# Design review: a nanobody against a streptococcal GNAT family acetyltransferase

The nanobody covers a patch of this Streptococcus GNAT family acetyltransferase formed by the N-terminal strand, a nearby helix and the loop leading into that helix. The strand offers backbone hydrogen bonds and hydrophobic side chains, while the loop and helix present several charged groups. All structures and binding effects here are inferred by computation, and none is measured.

Target sequence: MDNIVLRTATPSDLDGLFALYQAEQWTNFTKEKVAAMLEASASIWLVLEEAGEIIGFARYITDGVETTFIGEIIVAKSHRRQGLGRRLIEEIEARQPATRIELASEEDGFYKALGFIPIGSALRLRK

Starting nanobody: QVQLVESGGGMVQPGGSLRLSCAASGFTFSDNDMSWVRRAPGKGPEWVSTITDKPGITSYADSVKGRFTISRDNAKNTLYLQMNSLKPEDTALYYCTADIYEILNGEPVIVFYWGQGTQVTVSS

A model of the two together, with the target as the first chain:
Amino acid sequence: MDNIVLRTATPSDLDGLFALYQAEQWTNFTKEKVAAMLEASASIWLVLEEAGEIIGFARYITDGVETTFIGEIIVAKSHRRQGLGRRLIEEIEARQPATRIELASEEDGFYKALGFIPIGSALRLRK
Amino acid sequence: QVQLVESGGGMVQPGGSLRLSCAASGFTFSDNDMSWVRRAPGKGPEWVSTITDKPGITSYADSVKGRFTISRDNAKNTLYLQMNSLKPEDTALYYCTADIYEILNGEPVIVFYWGQGTQVTVSS
């Protein structure tokens, strides 16, 4: 097995990141949107790399003081069930220890096993 | 150079027991969380168990909970997995893993290191 590296994203990761959004059929994330998000100073990206291939990531937004919000977390289907999602969240915790780490979930069981608790409804104003 | 060497695999009948060992070198063993991951024939890797460095908190996949026990001996730089009540579905190559902070191209990263694995075969 090749070693897996958890690191911050670089601009060269665009194609790999976009491929993960496509594989989840999250088609609202066009390549142009992902590129813009990758360059946005508010978005922080942690990536998982194996043998030059991006196999997972988490994107979060934070003020470093009160709130860290996880926008997306994706692990490639081929690499699930190895604890990689947990490792991404643990690294976010390590980098943002003073904040509340929050997200909107469709799959509560995974996050509850990591110590997340329900705090209310998620509401979205669509555009 | 980080090295993880697993041993203790073998053939065993259902209901049997095995104890796996992982000898670690090239890093400060006592400062690192350690895990076991397994790969069954024709399948992708599956996380089995993790033990933290301090205070040594353990966690397990649901499929092995109650049957497997992870432990470590920091004085010997060795990780263990005691496997009891083995089932045919536990047949796999078992890897020892370590998450190591490193500097790569001037940036701090975490590298997830793997050993070569030790084969466990459970068959009647």
């Amino acid at each position: 097995m090749d070693n897996i590296v958890l690191r911050t994203a670089t601009p060269s990761d665009l194609d790999g990141l976009f491929a993960l959004y496509q594989a989840e059929q999250w088609t609202n994330f066009t390549k142009e949107k992902v590129a813009a998000m990758l360059e946005a100073s508010a978005s922080i990206w942690l990536v998982l790399e194996e043998a030059g291939e991006i196999i997972g990531f988490a994107r979060y937004i934070t003020d470093g003081v009160e709130t860290t919000f996880i926008g997306e977390i994706i692990v490639a289907k081929s690499h699930r069930r190895q604890g990689l999602g947990r490792r991404l969240i643990e690294e976010i915790e390590a980098r943002q220890p003073a904040t509340r780490i929050e997200l909107a979930s469709e799959e509560d069981g995974f996050y509850k096993a990591l110590g997340f608790i329900p705090i209310g409804s998620a509401l979205r104003l669509r555009k | 150079q980080v090295q993880l060497v697993e041993s203790g695999g073998g053939m065993v009948q259902p209901g049997g027991s095995l104890r796996l060992s992982c000898a670690a070198s090239g890093f400060t063993f006592s400062d690192n969380d350690m895990s076991w991951v397994r790969r069954a024939p024709g399948k992708g890797p599956e996380w089995v168990s993790t033990i933290t460095d301090k205070p040594g908190i353990t966690s397990y996949a649901d499929s092995v909970k109650g049957r497997f026990t992870i432990s470590r001996d920091n004085a010997k730089n060795t990780l263990y997995l005691q496997m009891n009540s083995l089932k045919p579905e536990d047949t796999a190559l078992y890897y020892c893993t370590a998450d190591i902070y490193e500097i790569l191209n001037g940036e701090p990263v975490i590298v997830f290191y793997w050993g070569q694995g030790t084969q466990v075969t459970v068959s009647s």

Residues are numbered sequentially along each chain, not by an antibody scheme. In the starting design, binder residues 109 to 113 of CDR3, the third antigen-binding loop, run alongside the target's strand. The binder's framework residues Pro45, Glu46 and Trp47 meet the target's loop at Arg81 and Gln82.

## Step 1: glycine in place of Val109

Predicted affinity holds about level with glycine in place of the binder's Val109. The valine rests against target Val5 and Arg7, and glycine has no side chain to do so. The variant cannot be placed reliably, but the result suggests that this packing adds little. The starting design remains the running best.

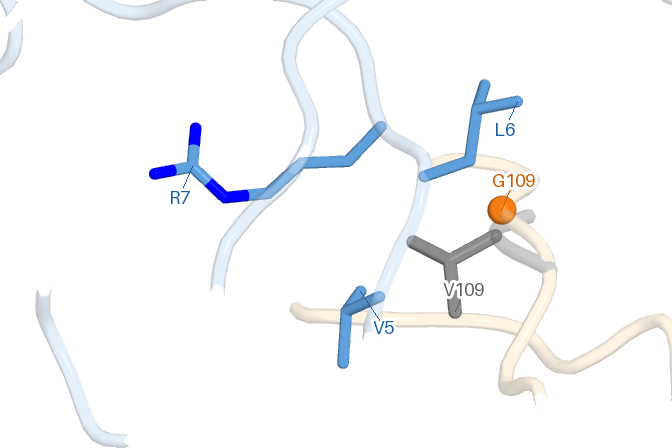
Glycine in place of Val109 near target Val5, Leu6 and Arg7, with the old residue gray, the new one orange and the target blue. These views use one predicted model apiece and draw its polar contacts as dashes; a bond that most other predictions lack is treated as absent in the text.

## Step 2: methionine in place of Phe112

With methionine in place of Phe112, computed binding goes down. The phenylalanine makes a backbone hydrogen bond with target Ile4 and lies against Ile4, Leu6, Leu48, Leu84 and Arg87. Flexible methionine may fit this site less well, though its modelled position is too uncertain to tell.

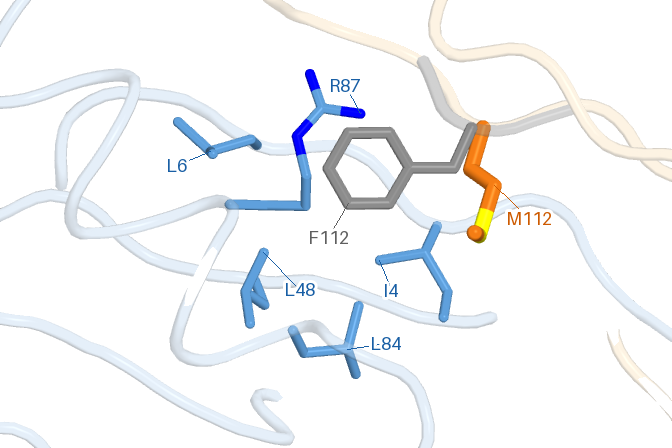
Methionine in place of Phe112, overlaid on the earlier design's pose, with target Ile4, Leu6, Leu48, Leu84 and Arg87.

## Step 3: arginine in place of Tyr101

Predicted affinity rises with arginine in place of Tyr101 in CDR3. Tyrosine only grazes Glu91 on the target's helix, whereas arginine forms a salt bridge with it. Binder Ile110 also gains packing against target Leu6. A positive side chain plausibly suits this acidic spot, and the swap joins the running best.

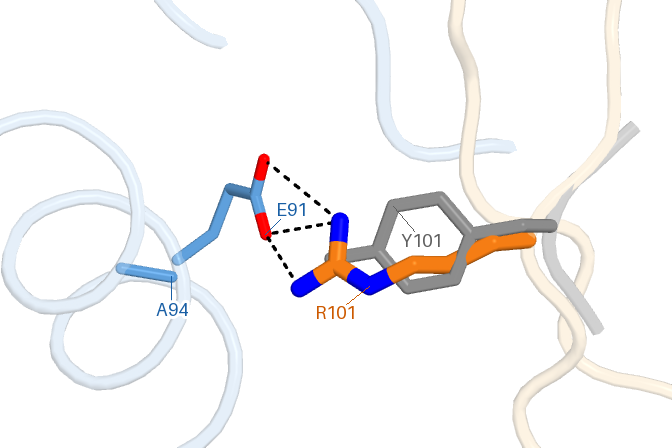
Arginine in place of Tyr101, beside target Glu91 and Ala94.

## Step 4: isoleucine in place of Phe112

Isoleucine in place of Phe112 sends computed binding up and is carried forward. It keeps the backbone bond to target Ile4 and the packing against Ile4 and Arg87, but gives up Leu6, Leu48 and Leu84. The contacts therefore do not explain the gain. Isoleucine branches at its beta carbon, next to the backbone, which may favor the extended shape needed for strand pairing.

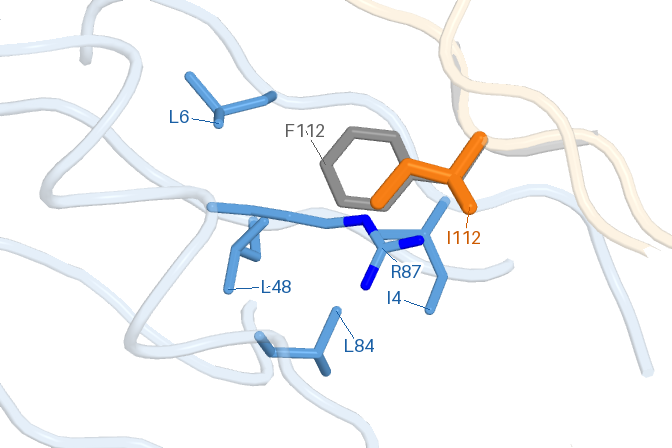
Isoleucine in place of Phe112, with target Ile4, Leu6, Leu48, Leu84 and Arg87.

## Step 5: leucine in place of Ile112

Predicted affinity is lower with leucine in place of Ile112. Leucine makes the same contacts with target Ile4 and Arg87, although binder Ile110 loses its packing against target Leu6. Since the two side chains are isomers, shape is the likely cause: leucine branches one carbon farther out. Isoleucine stays.

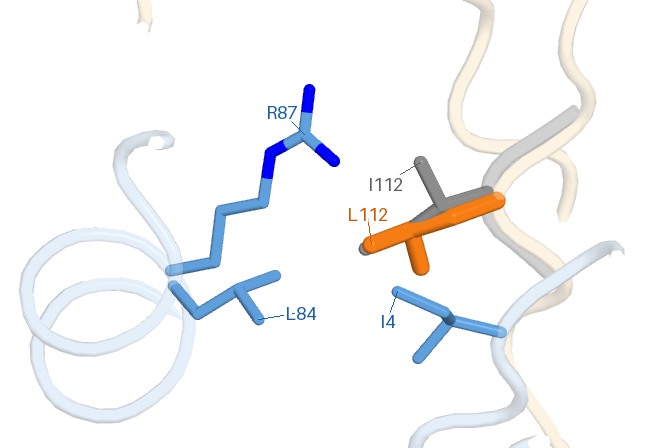
Leucine in place of Ile112, near target Ile4, Leu84 and Arg87.

## Step 6: glutamate in place of Asp99

Computed binding goes down with glutamate in place of Asp99 in CDR3. Both acids lie against target Arg87 and form a salt bridge with it, but the longer glutamate also comes close to target Glu90. Repulsion between those negative charges may account for the loss, and aspartate is retained.

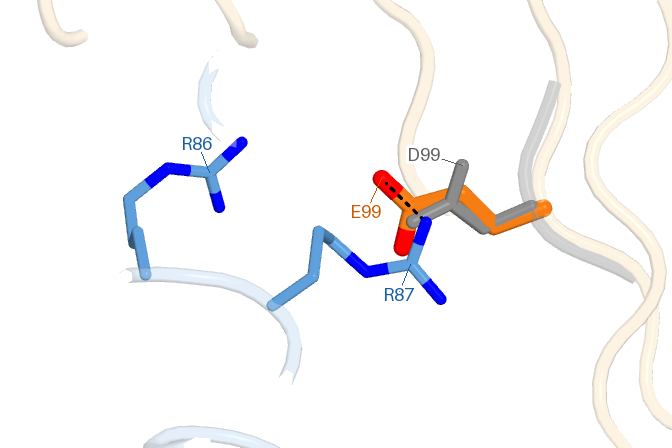
Glutamate in place of Asp99, beside target Arg86 and Arg87.

## Step 7: leucine in place of Val111

With leucine in place of Val111, predicted affinity falls sharply. In the running best the valine touches target Asn3, while leucine touches Val5 instead. This position lies between the two binder residues that hydrogen-bond to the target's strand, so losing a beta-branched side chain may unsettle the pairing.

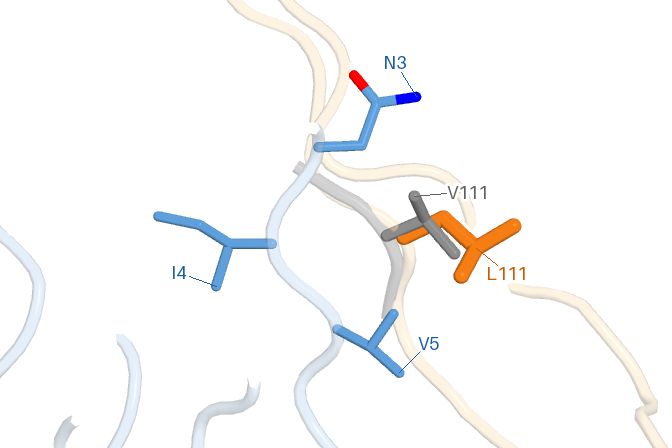
Leucine in place of Val111, along target Asn3, Ile4 and Val5.

## Step 8: phenylalanine in place of Ile110

Phenylalanine in place of Ile110 leaves predicted affinity far lower. The isoleucine bonds backbone to backbone with target Leu6 and fits against both Leu6 and Glu91, spanning strand and helix. An aromatic ring may be too bulky there, but the variant yields no dependable structure to check this against.

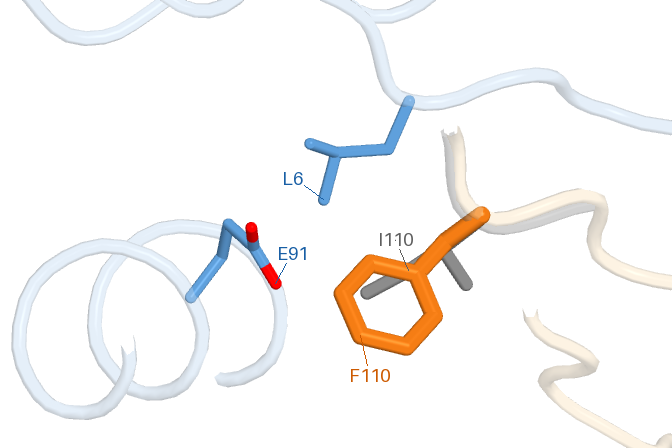
Phenylalanine in place of Ile110, with target Leu6 and Glu91.

## Step 9: tyrosine in place of Glu107

Predicted affinity falls with tyrosine in place of Glu107 in CDR3. The glutamate only brushes target Thr8, and tyrosine finds no lasting contact. Binder Ile110 loses its packing against target Leu6, hinting at a shift in the loop, but these small changes do not clearly explain the result.

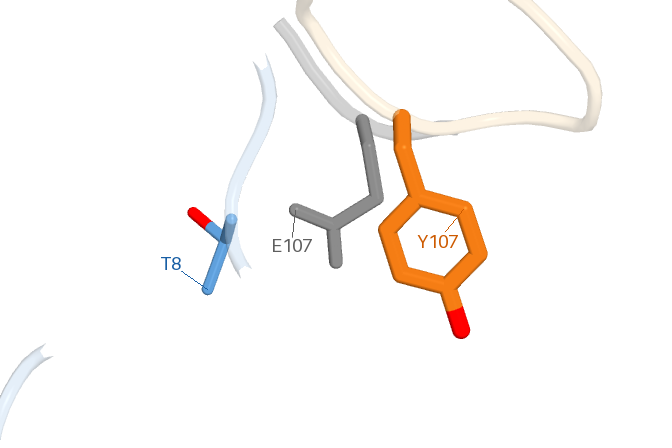
Tyrosine in place of Glu107, near target Thr8.

## Step 10: arginine in place of Thr97

Computed binding goes up by a large margin with arginine in place of Thr97, at the base of CDR3. Threonine scarcely reaches target Arg87, whereas the long arginine hydrogen-bonds to the backbone of target Gln82. Binder Trp114 gains a hydrogen bond to the backbone of target Asp2, while binder Asp99 and Ile112 stop packing against Arg87.

The new bonds probably anchor the nanobody to the target's loops and outweigh the lost packing. The running best now carries Arg97, Arg101 and Ile112.

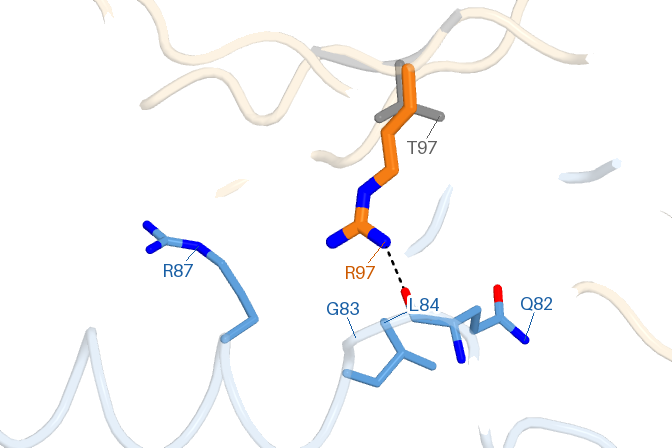
Arginine in place of Thr97, with target Gln82, Gly83, Leu84 and Arg87.

## Step 11: phenylalanine in place of Ile112

Restoring phenylalanine in place of Ile112 lowers predicted affinity. Isoleucine now touches only target Ile4. The ring keeps that contact and the backbone bond and adds Leu6, Leu48, Leu84 and Arg87, while binder Trp47 gains target Gly83. As in step 4, the residue with broader contacts fares worse, so strand preference may matter more here.

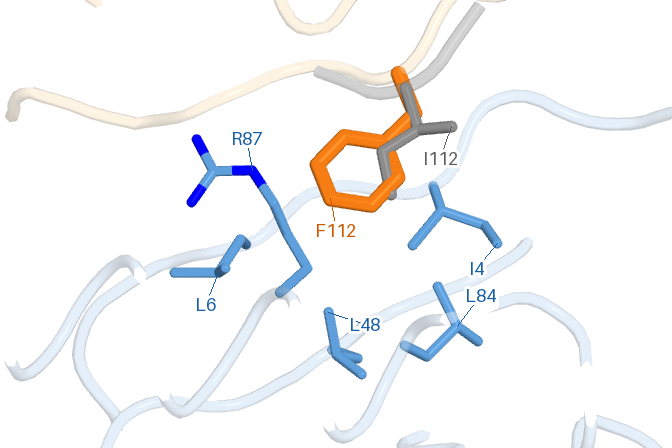
Phenylalanine in place of Ile112, among target Ile4, Leu6, Leu48, Leu84 and Arg87.

## Step 12: lysine in place of Arg101

Computed binding is about the same with lysine in place of Arg101, so arginine stays. Lysine has no stable target contact, losing both the salt bridge to Glu91 and an unfavorable approach to Arg87. Binder Ile110 also loses its packing against target Leu6. These effects may cancel, or a positive charge near Glu91 may suffice without a fixed bridge.

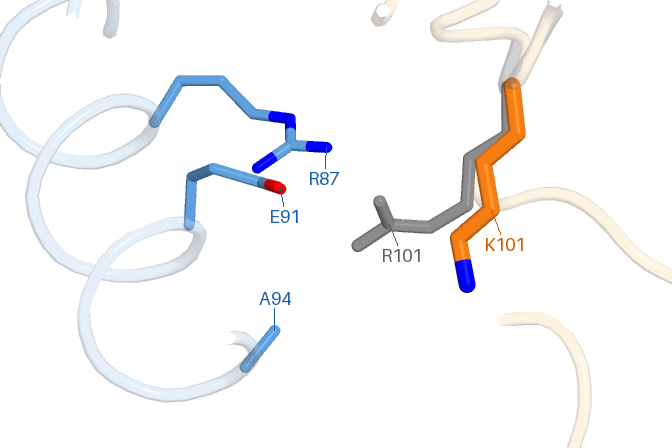
Lysine in place of Arg101, near target Arg87, Glu91 and Ala94.

## Step 13: phenylalanine in place of Ile110

With Arg97 now present, phenylalanine in place of Ile110 takes computed binding down. The backbone bond to target Leu6 survives, but the ring lies against Arg87 and Glu91 instead of Leu6 and Glu91. Binder Asp99 regains packing with target Arg87, and binder Arg101 is no longer close to that residue. Neither change evidently makes up for what seems a poorer fit against the strand.

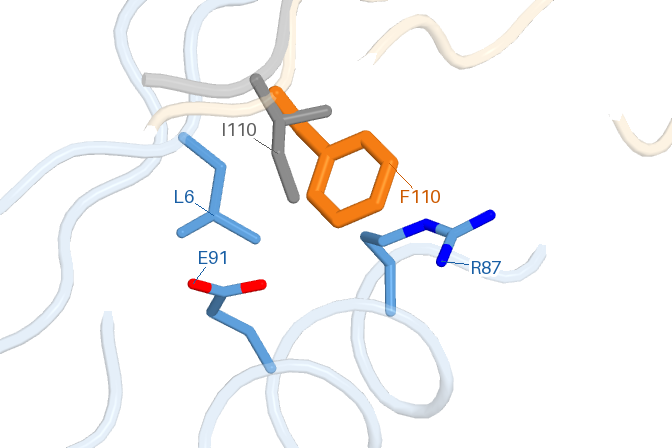
Phenylalanine in place of Ile110, with target Leu6, Arg87 and Glu91.

## Step 14: glutamine in place of Val109

Glutamine in place of Val109 leaves predicted affinity essentially unchanged. The polar side chain rests on target Val5 and Arg7 just as valine does. Together with the glycine result, this suggests that the position does not need a hydrophobic residue. The running best keeps valine.

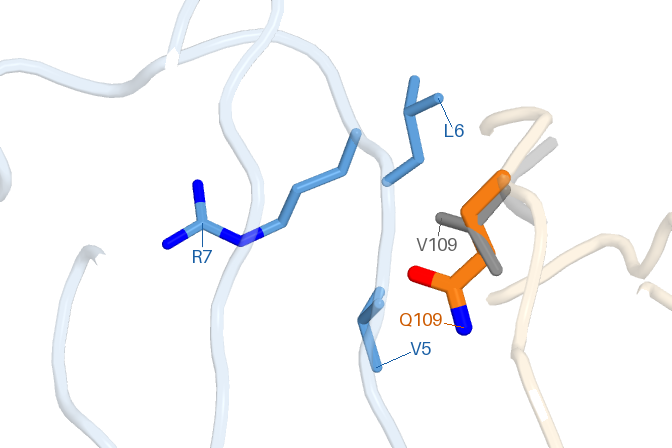
Glutamine in place of Val109, along target Val5, Leu6 and Arg7.

## Step 15: isoleucine in place of Val109

Computed binding hardly moves with isoleucine in place of Val109. Packing against target Val5 and Arg7 persists, and the backbone of binder Pro108 gains a hydrogen bond to target Arg95. The added bulk and bond bring no clear benefit, and the swap is not kept.

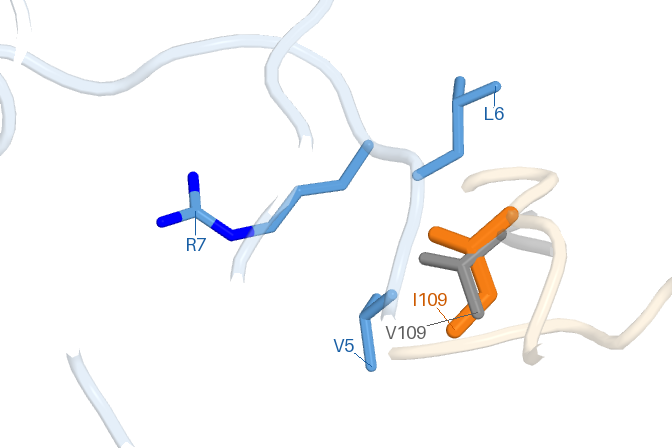
Isoleucine in place of Val109, along target Val5, Leu6 and Arg7.

## Step 16: leucine in place of Val111

On the Arg97 background, predicted affinity is lower with leucine in place of Val111. Valine here touches target Asn3 and Val5, and leucine keeps only Val5. Elsewhere, binder Asp33 gains a salt bridge with target Arg87 but nears the like-charged Glu90, and the backbone of binder Pro108 bonds to target Arg95. The new bonds apparently cannot offset leucine's poorer fit.

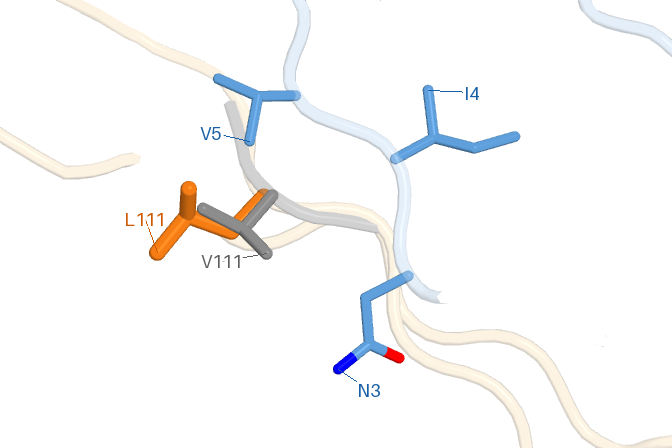
Leucine in place of Val111, beside target Asn3, Ile4 and Val5.

## Step 17: isoleucine in place of Val111

Predicted affinity stays about level with isoleucine in place of Val111, and valine remains. Isoleucine keeps target Asn3 and loses Val5, the reverse of leucine, while binder Asp99 regains packing with target Arg87. The two tolerated residues share beta branching and the Asn3 contact, and either feature could be what counts.

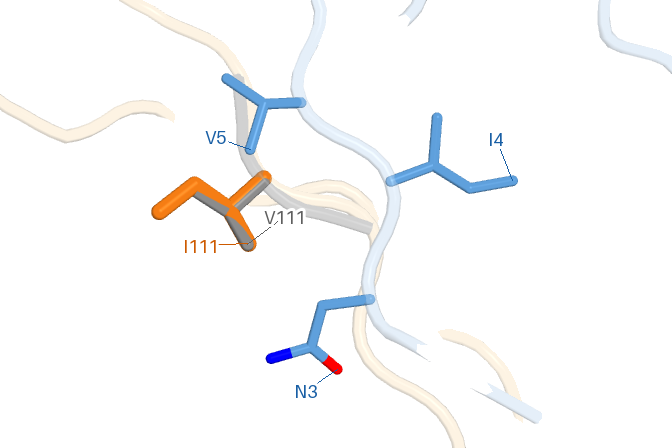
Isoleucine in place of Val111, beside target Asn3, Ile4 and Val5.

## Step 18: valine in place of Ile112

With valine in place of Ile112, computed binding goes down. The backbone bond and packing with target Ile4 remain. Around target Arg87, binder Arg97 replaces Arg101 as the nearby positive charge, and binder Asp99 regains packing. The contacts give no clear cause, but valine is one carbon smaller, so beta branching alone seems insufficient.

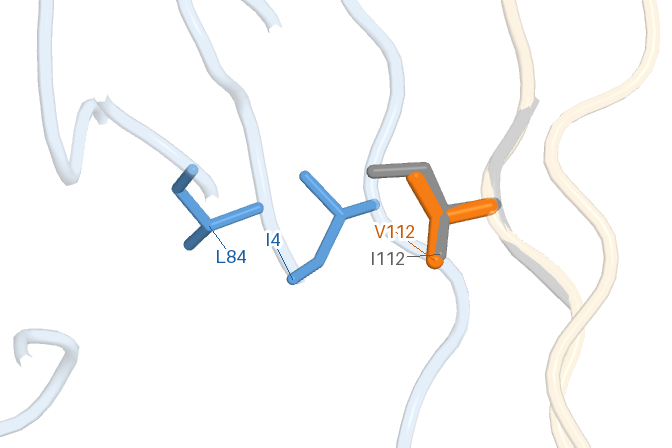
Valine in place of Ile112, near target Ile4 and Leu84.

## The resulting design

The best design overall comes from step 10. It has arginine in place of Thr97, arginine in place of Tyr101 and isoleucine in place of Phe112, and its predicted affinity is far higher than that of the start.

Final nanobody: QVQLVESGGGMVQPGGSLRLSCAASGFTFSDNDMSWVRRAPGKGPEWVSTITDKPGITSYADSVKGRFTISRDNAKNTLYLQMNSLKPEDTALYYCRADIREILNGEPVIVIYWGQGTQVTVSS

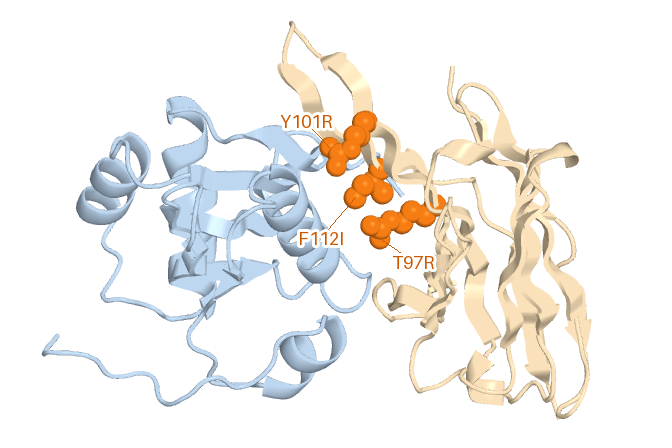
The whole final complex, with the target pale blue, the binder pale orange and the side chains that differ from the start as orange spheres.

## What this target wants from a binder

The predictions favor a CDR3 that pairs with the target's N-terminal strand, with binder positions 110 and 112 bonding to the backbones of target Leu6 and Ile4. Beta-branched hydrophobic residues do best along this stretch: isoleucine at 110, valine or isoleucine at 111, and isoleucine at 112. Position 109 is permissive, accepting glycine, glutamine and isoleucine as well as valine.

Away from the strand, they favor arginine at binder position 97 to reach the backbone of target Gln82, the short aspartate at 99 to pair with target Arg87, and arginine or lysine at 101 near target Glu91. The binder's framework residues Pro45, Glu46, Trp47, Tyr95 and Trp114 cover the target's N-terminus and the loop at Arg81 and Gln82, though no swap tests them.

The changes to avoid, because predicted affinity falls with each, are glutamate at 99, tyrosine at 107, phenylalanine at 110, leucine at 111, and methionine, leucine, valine or phenylalanine at 112. Along the strand, side-chain shape appears to be a better guide than how much of the target a residue touches.